# Side-chain swaps in a nanobody against a Myb/SANT-like domain

Target, from a Myb/SANT-like domain-containing protein of Thalictrum thalictroides: MSQRGTGFRPLEDQLLCEAYVLHSTDVVVGAYQKNDDMWKKIQTTFNHEAVDKNNLDHRTIKSLECRWDKISPAV

Starting nanobody: QVQLVESGGGLVQPGGSLRLSCAASRSVSDFRLMGWYRQAPGKERESVASHLPGDRTFYADSVKGRFTISRDNAKNTVYLQMNSLKPEDTAVYYCTTLDKKTRKVSWGQGTQVTVSS

Backbone model:
């Protein structure tokens, strides 16, 4: 049984990073603020790749945002 | 704070090849992701290919088997070898990075690829 609340798989971290880069708007401004519309697009892209293409479980926006805040360099 | 220098775009006939380069002003080890995204006229931006830690790679389904991403760590450069180009590959191609520590995303200015007979 897999648990989704606290453990992102390496593939899920990859998909989150890809989705974040795709929907980021900071290229023009450099310090652009995050917004709800960006995270809706990130979630849609993430879940399409995770659920429809990789048979993984759905992630909520809150789960993705929380994981994004915790992503750090490999130790 | 990251400077990205893209090169290699241009006009090419269908079936042709191009090689894109993106040199970064910092070590590729600073990035969780370094890769290529594109935007065609009237379309949304889409992922093309990415290089990730552990020599992992990602390719969009539309380019698998035709495009190859690679990197030269000594030169802090990633490459996109594009073979068997089709008109639907016409787009502005952007080099992108995701910083490991700050999680900031950087985009280059883009290089135009036009596939037309």
């Amino acid at each position: 049984m897999s648990q989704r609340g606290t453990g992102f798989r390496p593939l899920e971290d990859q998909l989150l990073c890809e989705a974040y880069v795709l929907h980021s708007t900071d290229v023009v401004v450099g310090a652009y603020q995050k917004n709800d519309d960006m995270w809706k697009k990130i979630q849609t892209t993430f879940n399409h790749e995770a659920v429809d293409k990789n048979n993984l479980d759905h992630r909520t926006i809150k789960s993705l945002e929380c994981r994004w805040d915790k992503i750090s360099p490999a130790v | 704070q990251v400077q990205l220098v893209e090169s290699g775009g241009g006009l090419v006939q269908p079936g042709g090849s191009l090689r894109l380069s993106c040199a970064a002003s910092r070590s590729v080890s600073d990035f969780r992701l370094m890769g290529w995204y594109r935007q065609a006229p009237g379309k949304e931006r889409e992922s093309v290919a990415s290089h990730l830690p552990g020599d992992r790679t990602f390719y969009a389904d539309s380019v698998k088997g035709r495009f190859t991403i690679s990197r030269d760590n000594a030169k802090n450069t990633v490459y996109l070898q594009m073979n068997s180009l089709k008109p639907e590959d016409t787009a502005v191609y952007y080099c992108t990075t995701l910083d490991k520590k700050t999680r900031k995303v950087s985009w280059g200015q883009g290089t135009q690829v036009t596939v037309s007979s």

The site comprises target helical stretches L11–T25 and W68–I71, nearby K53, and the loop at S72 and P73. Binder CDR1 and CDR2 lie along Q14, C17 and E18, while CDR3 reaches V21, W68 and P73. Numbering is sequential along each chain, rather than by an antibody scheme.

All structures and binding effects are computed, not measured. Each mutant is built on and compared with the reference, the best design so far. Swapped residues belong to the binder, and their contact partners to the target.

## 1. L33W/L98F

Per the model, binding after L33W/L98F moves sharply downward. Originally, CDR1 L33 rests on target C17 and E18, and CDR3 L98 on C17, V21 and W68. The mutant cannot be placed reliably, perhaps because the aromatic rings crowd this patch.

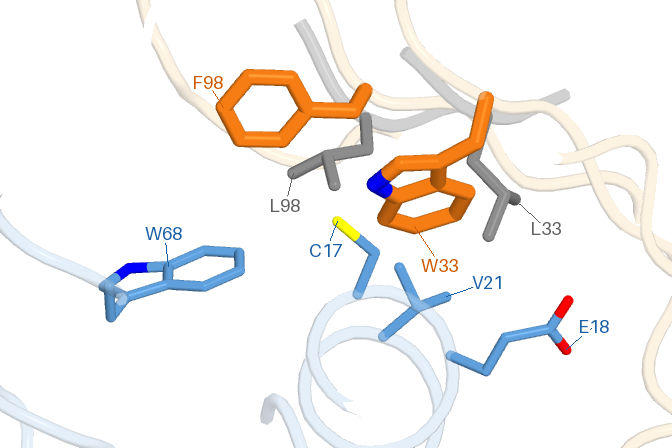
L33W/L98F overlaid on the earlier pose near C17, E18, V21 and W68, with old side chains gray, new ones orange and target residues blue. Here and below, any dashes link polar atoms that lie close in one sampled model; the text counts only contacts that most of the models share.

## 2. F58Q/L98S/R103N

Due to F58Q/L98S/R103N, the predicted interaction is severely undermined. No dependable pose emerges. The polar replacements plausibly forfeit CDR2 F58's packing against E18, L98's hydrophobic contacts and CDR3 R103's reach to the W68 and D69 backbone.

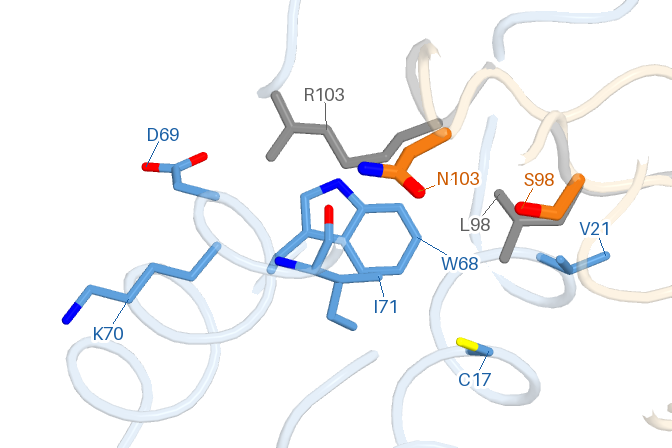
R103N and L98S overlaid on the earlier pose near C17, V21, W68 and D69.

## 3. T57K/K100R

With T57K/K100R in place, the binder is predicted to roughly match the reference, which stays. CDR2 position 57 only grazes Q14 either way, and CDR3 position 100 trades P73 for V75. Both appear peripheral.

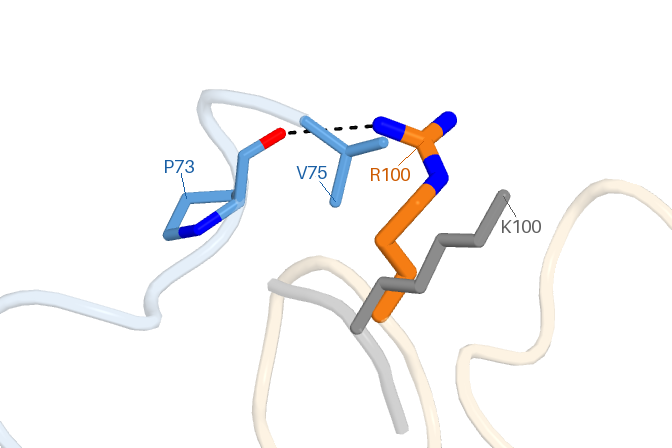
K100R beside target P73 and V75.

## 4. R56N/K100A

Modelled binding after R56N/K100A moves upward, making this the reference. CDR2 R56 brushes P10, L11 and Q14, whereas asparagine brushes only Q14. A100 gives up most of lysine's contact with P73. These contacts do not explain the gain, though shedding flexible, charged side chains may help.

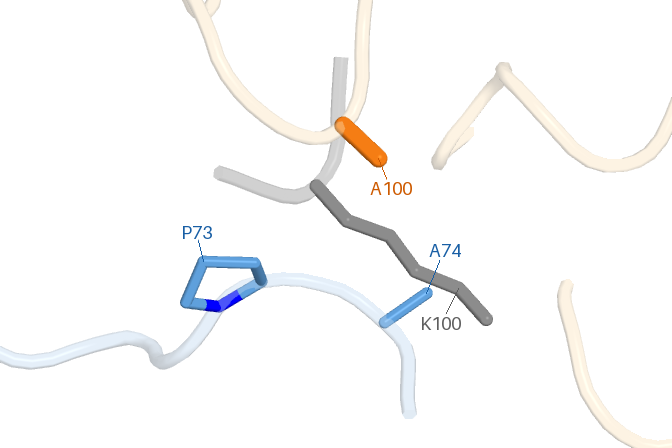
K100A beside target P73 and A74.

## 5. L33F/L98V

Due to L33F/L98V, the computed interaction is greatly weakened. F33 keeps leucine's contacts with C17, E18 and V21, but the shorter V98 loses C17 and V21, retaining W68. The pose shifts, costing binder R32 its C17 contact and binder Y37 and F58 interactions with E18.

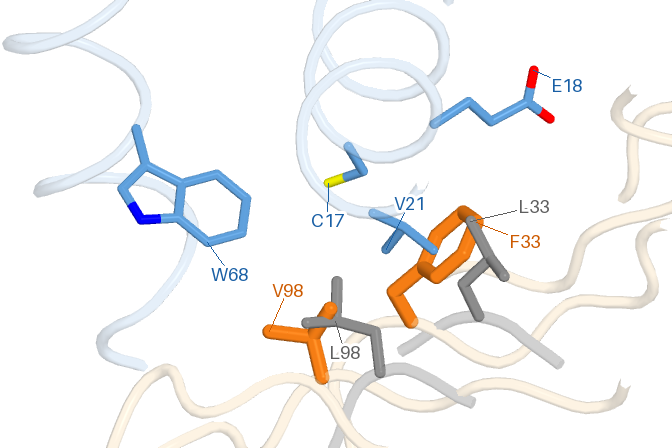
L33F/L98V among target C17, E18, V21 and W68.

## 6. P53I/R103K

With P53I/R103K, the binder is predicted to outbind the reference and replaces it. CDR2 I53 reaches A74, where proline has no stable partner. R103 by now only leans on W68; lysine adds hydrogen bonds to the W68, D69 and I71 backbone, plausibly because its amine suits the carbonyls at this helix end. Binder R32 also gains a backbone bond to S72.

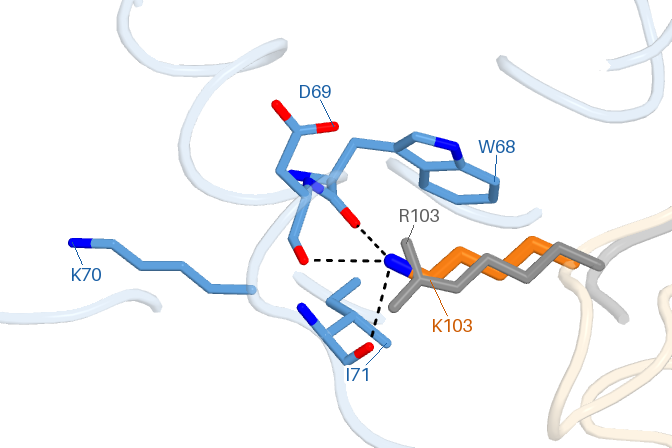
R103K beside target W68, D69, K70 and I71.

## 7. R32T/A100V

Per the model, binding after R32T/A100V declines. V100 settles against I71, S72 and P73, but CDR1 T32 loses arginine's packing with C17 and I71 and its bond to S72. Binder L33 also leaves E18 and V21. The added loop contact seemingly cannot compensate.

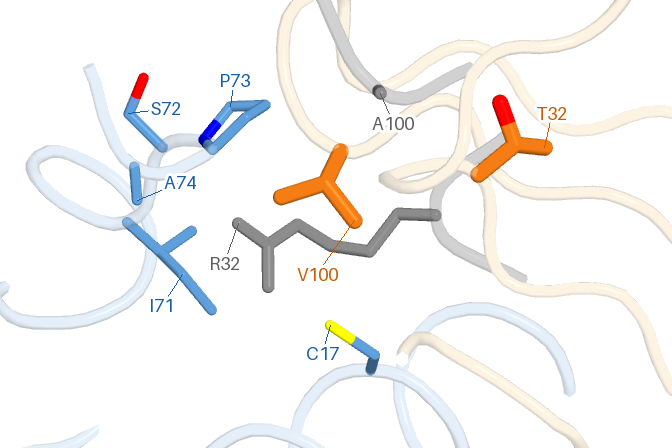
R32T/A100V near target C17, I71, S72 and P73.

## 8. L52F/I53P/F58L

Due to L52F/I53P/F58L, the predicted interaction is reinforced, and this mutant becomes the reference. In CDR2, F52 keeps leucine's contact with Q14, while the restored P53 relinquishes A74. Position 58 moves from L15, E18 and E49 to L11, Q14 and E18. A closer fit along the helix may outweigh the hydrogen bonds lost by binder R32 and Y37, but no swap is isolated.

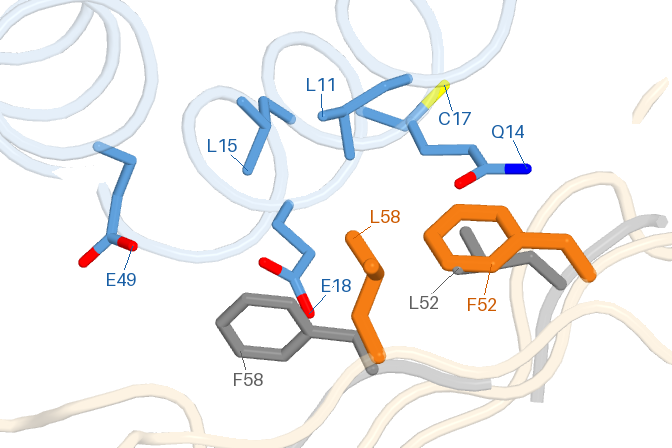
L52F and F58L near target L11, Q14, L15 and E18.

## 9. L33T/F52I/T96F

With L33T/F52I/T96F, the binder is expected to fall far short of the reference. Its placement is too uncertain to assign contacts. The swaps shrink L33, remove the ring against Q14 and add bulk where CDR3 T96 meets V21; any could be responsible.

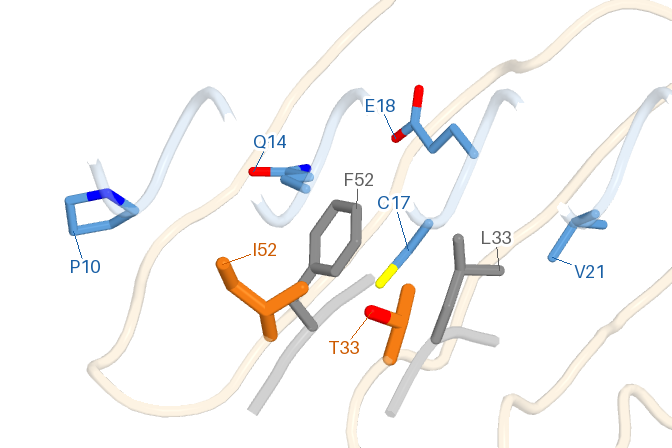
L33T and F52I near target Q14, C17, E18 and V21.

## 10. L33V/L58F

Computed binding after L33V/L58F moves downward. V33 merely skims V21, abandoning C17 and E18. F58 keeps E18 but exchanges L11 and Q14 for E49. Binder Y37 and S47 gain hydrogen bonds to E18, apparently too little to offset the lost packing.

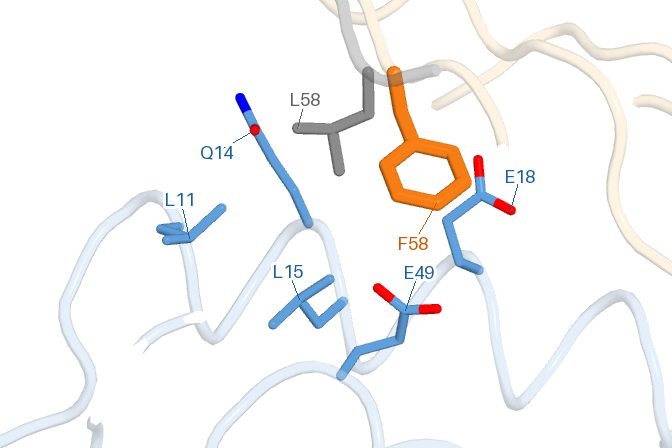
L58F near target L11, Q14, E18 and E49.

## 11. S50N/V105N

S50N/V105N leaves the predicted interaction essentially undisturbed, and the reference stands. CDR2 N50 preserves serine's hydrogen bond to E18. CDR3 N105 trades packing against Y20 and V21 for a hydrogen bond to S24, and binder R32 gains a salt bridge to D13. Gains and losses seem to balance.

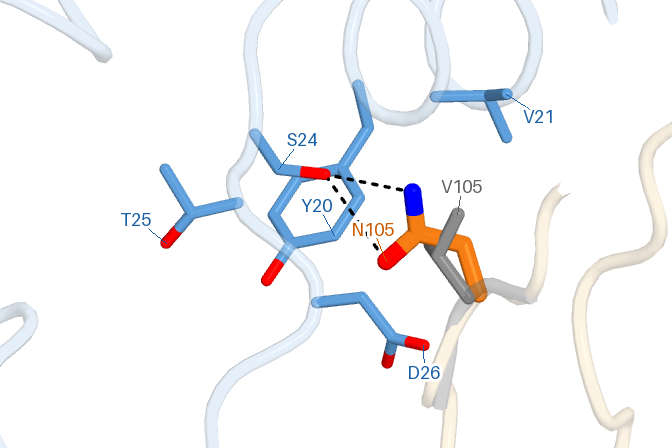
V105N beside target Y20, V21 and S24.

## 12. R32F/F52W

With R32F/F52W, the binder is predicted to underperform the reference badly. F32 leaves C17 for I71, S72 and P73, while W52 spreads from Q14 onto C17. Binder L33 loses V21, hinting that the larger rings disturb the central fit, though the contacts hardly explain so large a drop.

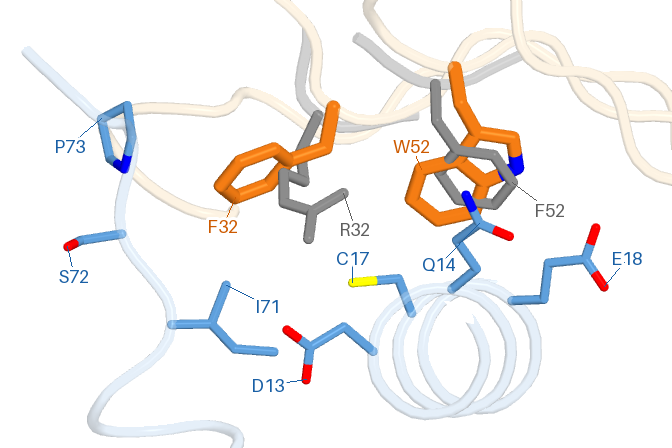
R32F/F52W near target Q14, C17, I71 and P73.

## 13. L33D/L58I/L98F

Per the model, binding after L33D/L58I/L98F drops steeply, leaving no trustworthy pose. Aspartate would put negative charge beside target E18 and nonpolar V21. I58 alters the branching against L11 and Q14, and F98 may again crowd the space between C17 and W68.

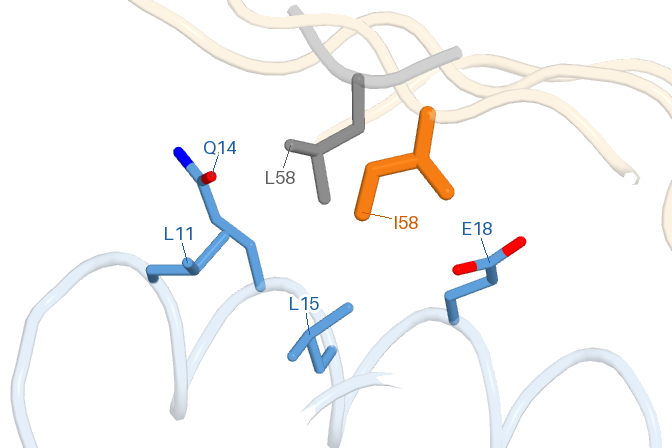
L58I near target L11, Q14, L15 and E18.

## 14. L98I/K101E

After L98I/K101E, the modelled interaction is about unchanged, so neither swap is kept. I98 holds C17 and W68 and adds V21, suggesting that an aliphatic chain of leucine's size suffices. CDR3 position 101 only brushes P73 with either charge.

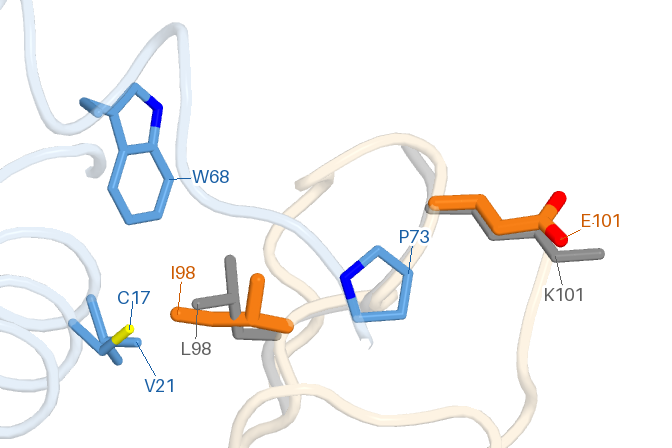
L98I/K101E near target C17, V21, W68 and P73.

## 15. L33S/F52Y/T96S

With L33S/F52Y/T96S, the binder is expected to trail the reference. Y52 adds hydrogen bonds to E18 and the Q14 backbone. However, S33 loses all lasting contact and S96 scarcely reaches V21, so the polar gains probably fail to repay the missing nonpolar surface.

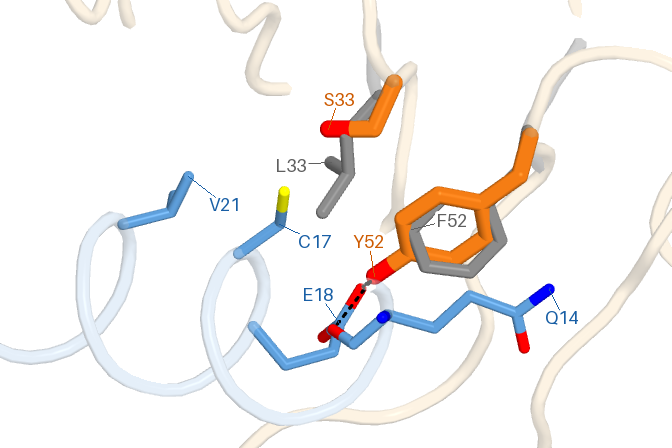
L33S and F52Y near target Q14, C17, E18 and V21.

## 16. S50A/A100P

Predicted binding after S50A/A100P falls. A50 still touches E18 but cannot hydrogen-bond to its carboxylate, although binder S47 gains such a bond. P100 sits more firmly on P73, while binder K103 loses S72. The missing hydroxyl or a stiffer CDR3 could account for the decline.

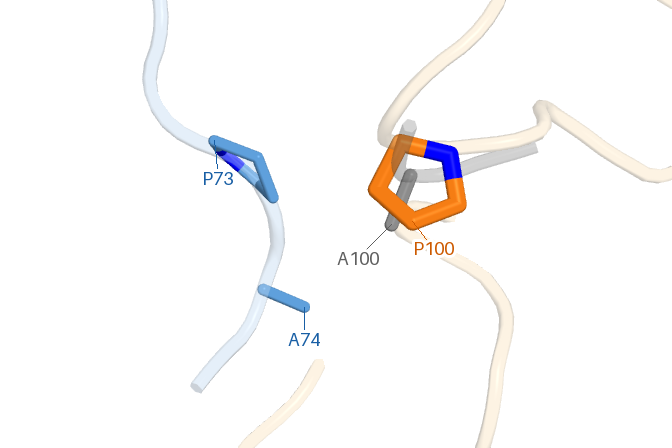
A100P beside target P73 and A74.

## 17. L98T/V105I

Due to L98T/V105I, the computed interaction is strongly undermined. I105 retains valine's contacts with Y20 and V21. The smaller, more polar T98 loses W68 and only skims C17 and V21, making it the likelier cause. Binder L33 also loses V21.

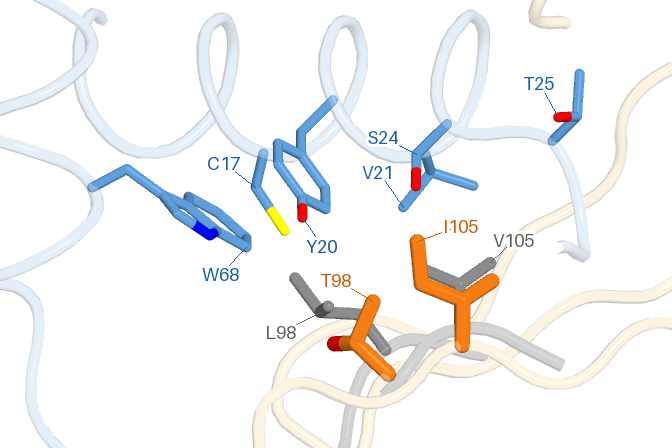
L98T/V105I near target C17, Y20, V21 and W68.

## What the predictions favor

The best design is mutant 8, which carries L52F/R56N/F58L/K100A/R103K and is predicted, with a confidently modelled interface, to bind far better than the start: QVQLVESGGGLVQPGGSLRLSCAASRSVSDFRLMGWYRQAPGKERESVASHFPGDNTLYADSVKGRFTISRDNAKNTVYLQMNSLKPEDTAVYYCTTLDAKTKKVSWGQGTQVTVSS

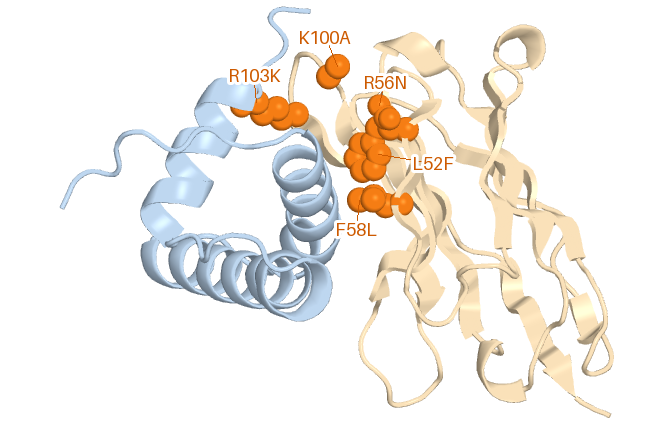
The final complex, with the target pale blue, the binder pale orange and side chains differing from the start as orange spheres.

The predictions favor medium-sized aliphatic side chains over target C17, V21 and W68: leucine at binder position 33, and leucine or isoleucine at 98. Every mutant with anything else there fares worse, although each also carries other swaps.

Around this core, they favor binder F52 and L58 along target L11, Q14 and E18, a hydrogen-bond donor at 50 for E18, and lysine at 103 for the W68 and D69 backbone. Binder R32 against C17 and T96 against V21 appear worth keeping. The unvaried framework supplies Y37 and W107 around target V21, an R45 hydrogen bond to T25, and a D61 salt bridge to K53.

Binder positions 57, 101 and 105 seem more tolerant, and alanine suffices at 100. The changes to avoid are aromatic, shortened or polar residues at 33 and 98, and those that gain loop contacts or hydrogen bonds at the expense of central packing.